Q: What chemical problem does this site pose?

A: The target, a BrnT family toxin from Gammaproteobacteria, presents a patch of helix, loops and strands where hydrophobic side chains lie among charges of both signs. A binder has to cover the greasy parts while accommodating the polar ones. Every structure and binding outcome here comes from computation rather than experiment.

Q: The target's sequence is: MDVLFEGFNWDAGNTDKCRSHGVSIREIESALVSNTLVVIPDTKHSKDEGRYFAVCRTAQGRDLFVGFTFRMIAGKKLLRPVTARYMHRKEVKRYEQTQTKI

Our first template, the design each mutation must beat, is this 82-residue minibinder: MSEKEIEEEIKRIALEFFKENGIDLKEISPNMLAYFIYKVSKFRESWREVVLRALEIFLEGYRKGGPVAGYEMVLEYLDKLQ

Computed backbone of the complex, before any changes:
Amino acid sequence: MDVLFEGFNWDAGNTDKCRSHGVSIREIESALVSNTLVVIPDTKHSKDEGRYFAVCRTAQGRDLFVGFTFRMIAGKKLLRPVTARYMHRKEVKRYEQTQTKI
Amino acid sequence: MSEKEIEEEIKRIALEFFKENGIDLKEISPNMLAYFIYKVSKFRESWREVVLRALEIFLEGYRKGGPVAGYEMVLEYLDKLQ
């Protein structure tokens, strides 16, 4: 049993940005906690903030691409989304294949 | 009760509910449970009523569309209470 995070870190700095592509906060949170979650390290940015990409799926079957970082707040490891958007299934497979090659 | 004691009790109630209703715990991701406990624990005076109501809502959504569907309904409920 691997708990990756215990909650979410939201403030004015990331909320509007994550909603800018039409994905609701509820959809982001529910997809990220689901068993569909695949985490891919963002090797281009990982040294700066330990940035990651998430591929996950909503209850309605929509695939999401979520850029995020972690925050430690009051002893809790929180997931901080920084971007979020829907994606086509073919795009998801490309990311999974890219991660496999690396 | 301390925040930690409340969280432990919420966890106990949720796990018992899943067992009593035949929900396979492998379908409940650890992150899903952890975040649920976190959100419910913020209702310091009403968390007992909130956890029981939320679990009933989860079960209804779970039966309709699986654990993510149940969880989305729970998040909607909890957001309206804030």

What does V51A do in the binder?

A: It is predicted to stabilize the complex, and becomes the template. Neither side chain at this helix 3 position keeps contact with the target. Binder D79 gains a salt bridge to target R26, so the benefit may be indirect.

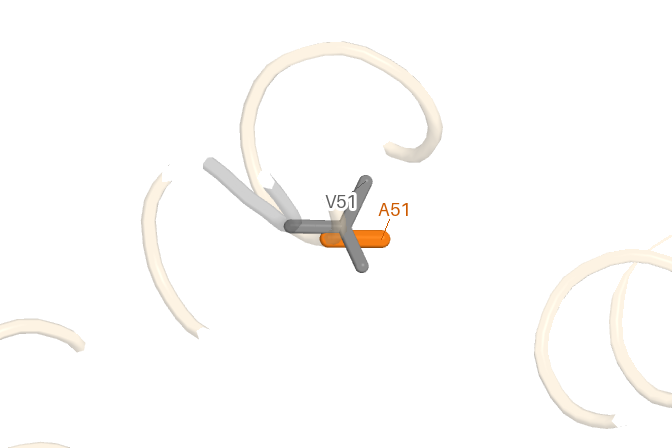
V51A, with no target residue near enough to draw; close-ups show the old side chain in gray, the new in orange and target residues in blue. Dashes in these pictures mark polar contacts in a single prediction; only those that persist from model to model count as bonds in the text.

Q: What about E72L, in helix 4?

A: It is expected to reduce affinity sharply. The glutamate lies against target S30 and hydrogen-bonds to it. Leucine cannot make that bond, and the binder no longer has a reliable placement, so its contacts are uncertain.

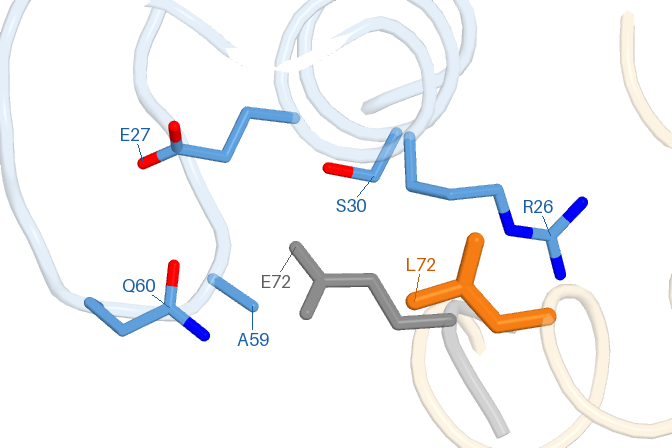
E72L beside target R26, S30 and A59.

Q: And E72S?

A: Predicted affinity is about the same, so the template stays. Serine only grazes target R26 and S30, while other contacts rearrange. The glutamate's hydrogen bond therefore seems dispensable, and leucine's trouble may be its hydrophobic bulk in polar surroundings.

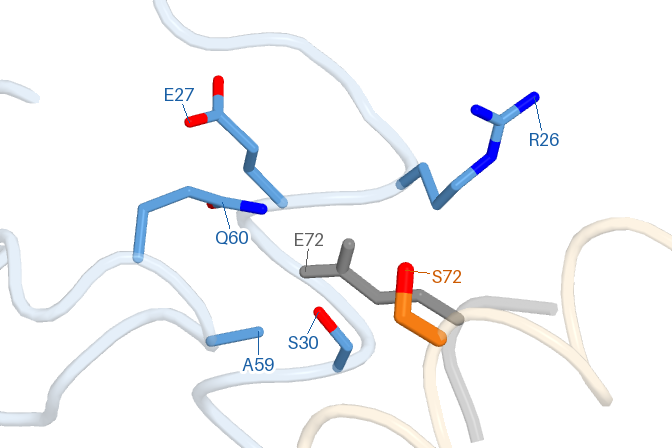
E72S near target R26, S30 and A59.

Q: How does A34L fare, in helix 2?

A: This design is predicted to bind far better and becomes the template. Alanine touches target V3, whereas leucine rests against target L4, plausibly burying more hydrophobic surface. Binder M32 also gains contact with target S34, and binder Y38 with target E6.

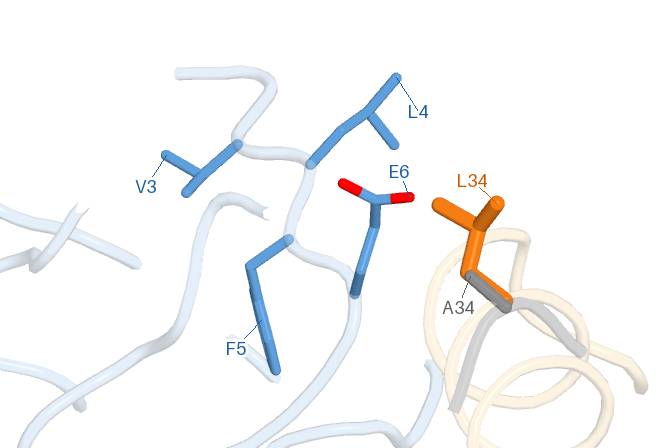
A34L alongside target V3, L4, F5 and E6.

Q: What happens with Y38L, in the same helix?

A: It is predicted to destabilize the complex greatly. Tyrosine spans target E6, K76 and L78, but leucine reaches only E6. Binder E7 also loses its salt bridge to target K76, and binder Y35 its hydrogen bond to target E29.

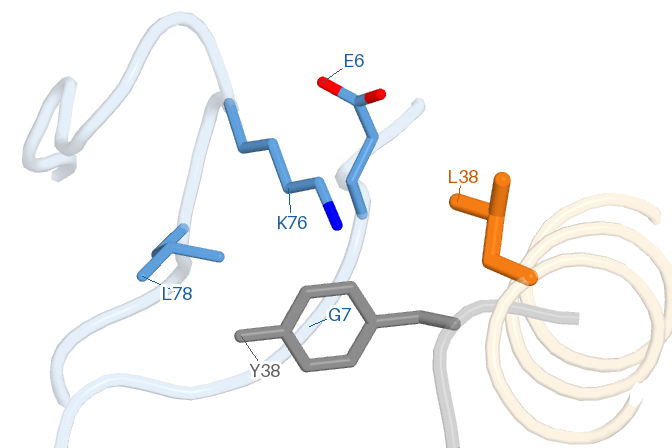
Y38L facing target E6, K76 and L78.

Q: And Y38H?

A: The design is predicted to bind worse. Histidine keeps target E6 but loses K76 and L78, suggesting that a smaller aromatic ring cannot cover the same ground.

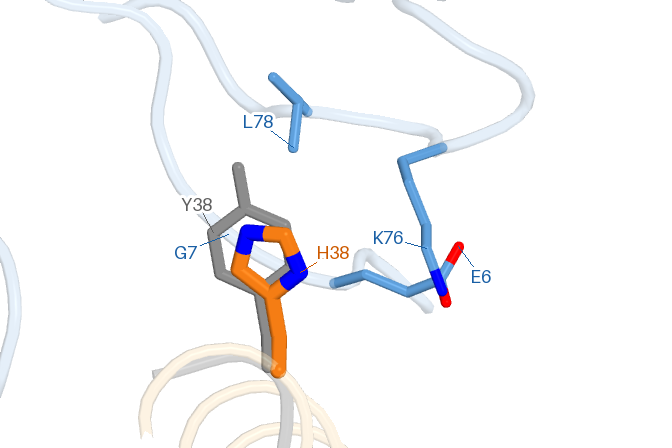
Y38H with target E6, K76 and L78.

Q: What does L34E do?

A: A large drop in affinity is expected. The hydrophobic contact with target L4 gives way to a negative charge near target E6, which probably repels it. New hydrogen bonds from binder E72 to target Q60 and the A59 backbone evidently do not compensate.

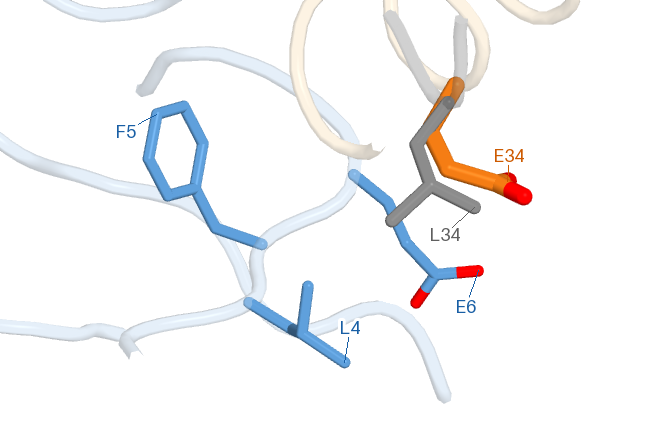
L34E next to target L4, F5 and E6.

Q: How about P30E, at the start of helix 2?

A: It leaves the predicted stability of the complex essentially unchanged, and is not kept. Glutamate leans on target L4 as proline does, so this contact does not seem to need the ring.

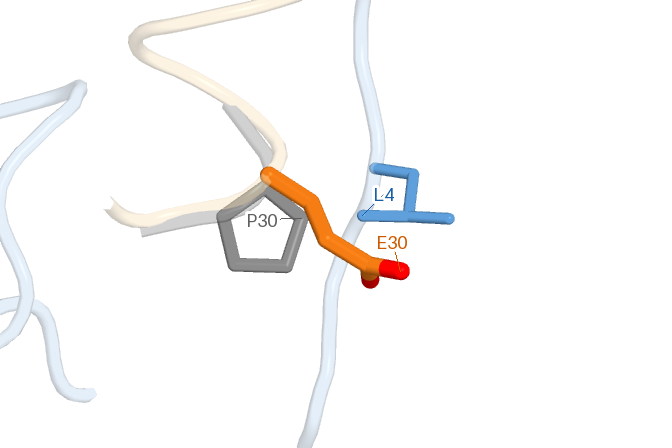
P30E beside target L4.

Q: What of S29N, in the preceding loop?

A: It is expected to reduce affinity. Serine hydrogen-bonds to the backbone of target V33, while asparagine bonds instead to target N35 and the S34 backbone. Binder P30 loses target L4, and binder M32 loses target S34, so the new bonds may pull neighboring residues out of place.

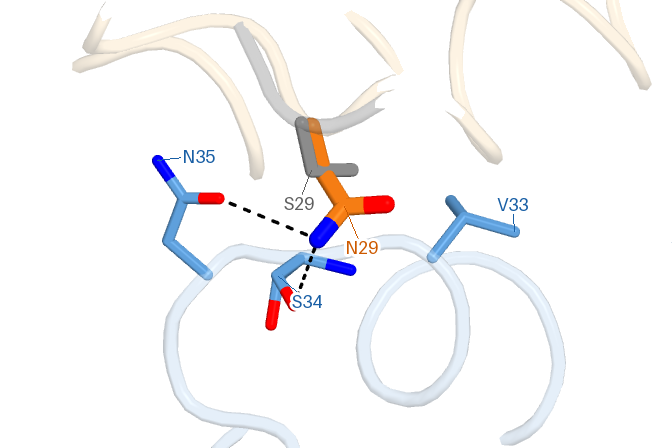
S29N against target V33, S34 and N35.

Q: And L34I?

A: This design is predicted to bind much worse. Isoleucine touches target E6 instead of L4, binder Y38 loses target E6, and binder E7's salt bridge disappears. As the two side chains are isomers, the likely problem is shape: isoleucine branches closer to the backbone.

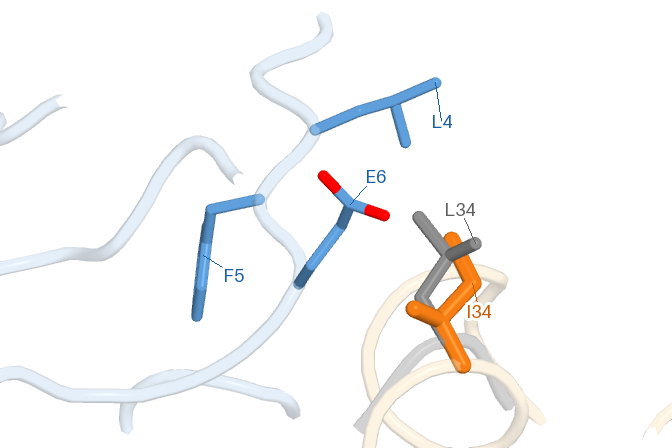
L34I near target L4, F5 and E6.

Q: What does S29H give?

A: No real change in affinity is expected, and the template stands. Histidine gives up the backbone hydrogen bond but lies along target V33, S34 and N35. Unlike asparagine, it leaves neighboring contacts intact, which may explain why it is tolerated.

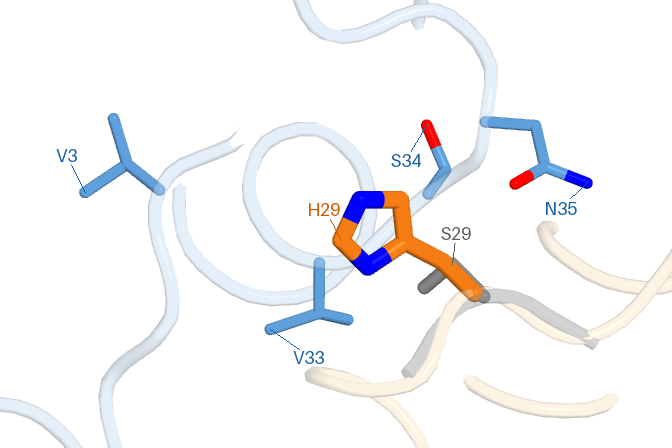
S29H with target V33, S34 and N35.

Q: How does L75N fare, in helix 4?

A: The complex is predicted to be strongly destabilized. Leucine sits against target R26 and S30, whereas asparagine makes no lasting contact. A nonpolar group probably suits the hydrocarbon stretch of the arginine better than an amide does.

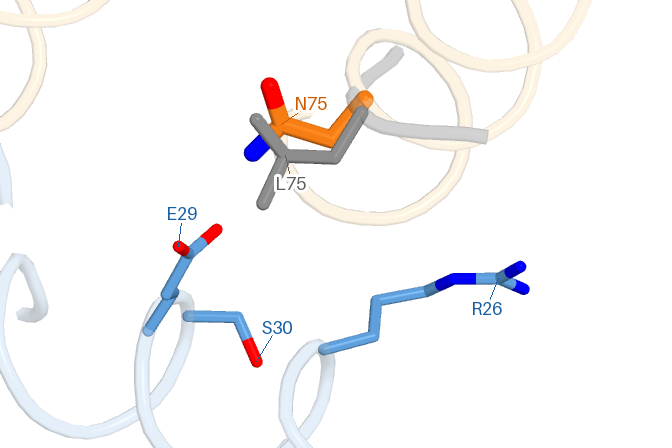
L75N opposite target R26, E29 and S30.

Q: What about Y35I, in helix 2?

A: It is predicted to bind far worse. Tyrosine nestles among target G7, F8, E29 and V33 and hydrogen-bonds to E29. Isoleucine has neither ring nor hydroxyl, and no dependable binding arrangement emerges, so it is unclear which loss matters more.

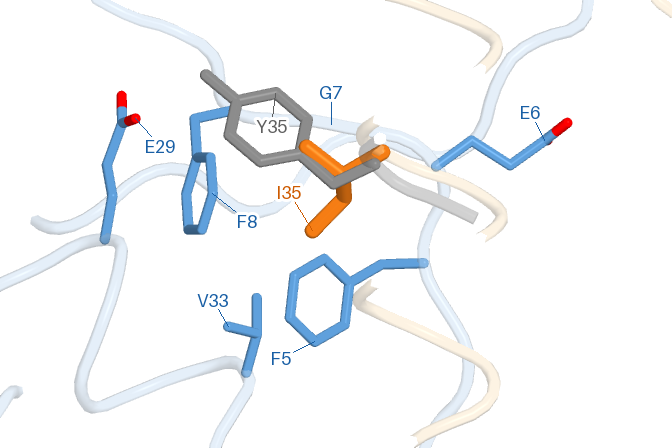
Y35I among target G7, F8, E29 and V33.

Q: And F18L, in helix 1?

A: It is expected to enhance affinity, and is carried into the template. Neither residue has a persistent contact with the target, so the contacts do not explain this. A change in the binder's internal packing is one possibility.

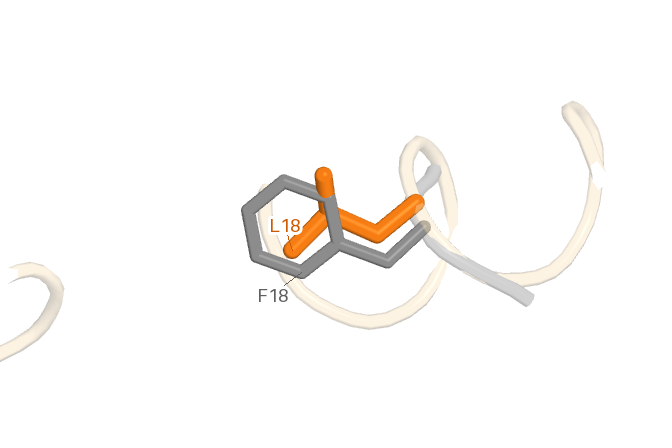
F18L, with no target residue close enough to show.

Q: What happens with E76Y, in helix 4?

A: The design is predicted to bind about as well as the template, which stays. Both side chains touch target R26, and the negative charge seems unnecessary for that contact.

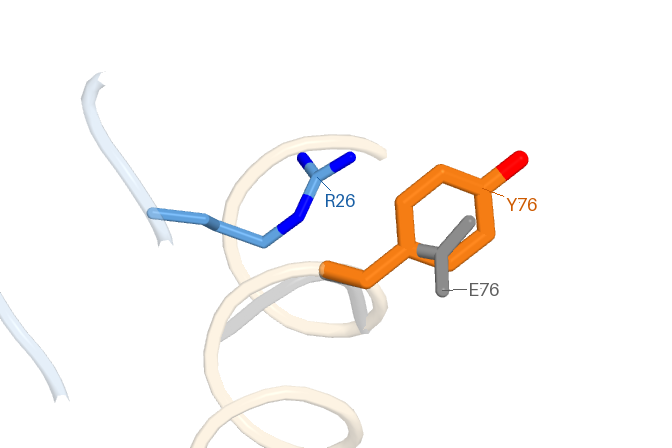
E76Y beside target R26.

Q: How about Y38I?

A: Predicted affinity is reduced. Like leucine and histidine, isoleucine retains target E6 without reaching K76 or L78, again suggesting that tyrosine's span matters. Binder L34 also shifts from target L4 to E6.

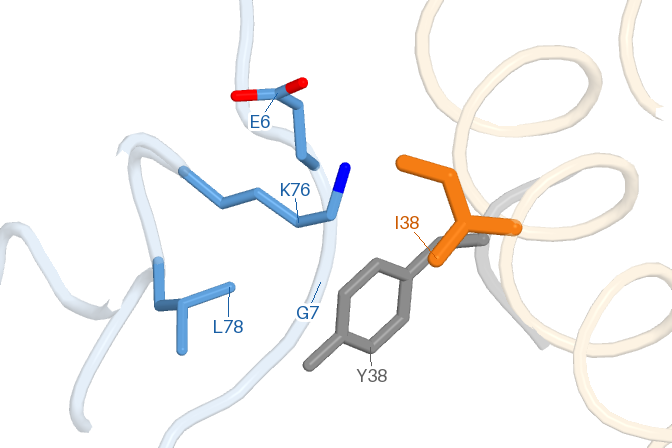
Y38I facing target E6, K76 and L78.

Q: And E76K?

A: It is predicted neither to stabilize nor to destabilize the complex appreciably, and is not adopted. Lysine still touches target R26 despite their like charges, perhaps because its flexible tip can point into solvent.

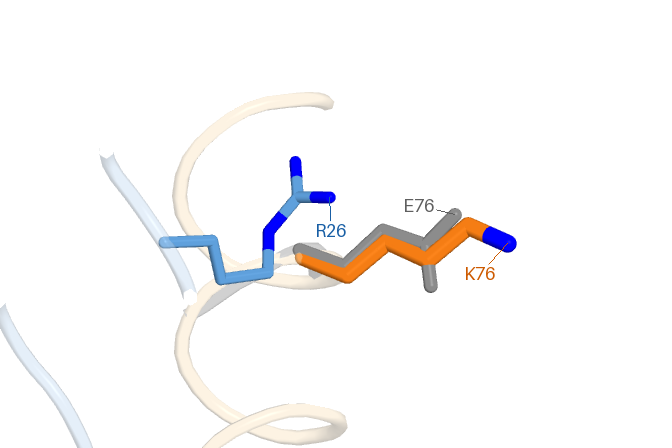
E76K next to target R26.

Q: Which design is best overall?

A: The template carrying V51A, A34L and F18L, which is predicted to bind far better than the starting design, with a confidently modelled interface.

Its sequence is: MSEKEIEEEIKRIALEFLKENGIDLKEISPNMLLYFIYKVSKFRESWREVALRALEIFLEGYRKGGPVAGYEMVLEYLDKLQ

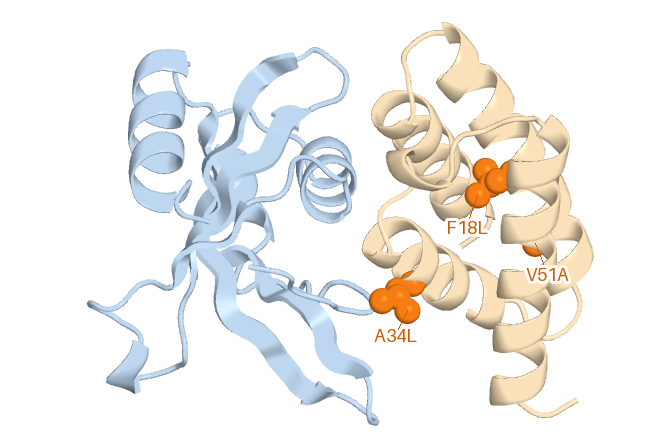
The final complex, with the target in pale blue, the binder in pale orange and side chains that differ from the start as orange spheres.

Q: So what does this target want from a binder?

A: The predictions favor leucine at binder position 34 against target L4, tyrosine at 35 between target F8, E29 and V33, tyrosine at 38 spanning target E6, K76 and L78, and leucine at 75 against target R26 and S30. Away from the interface, they prefer the smaller A51 and L18.

Binder N31's hydrogen bonds to the target backbone and the salt bridges from binder E7 and D79 also contribute contacts, though no design mutates these residues. Binder positions 30 and 76 look permissive, 29 accepts serine or histidine, and 72 accepts glutamate or serine.

In the binder, the predictions argue against negative charge or early branching at 34, smaller replacements for the tyrosines at 35 and 38, asparagine at 29 or 75, and leucine at 72.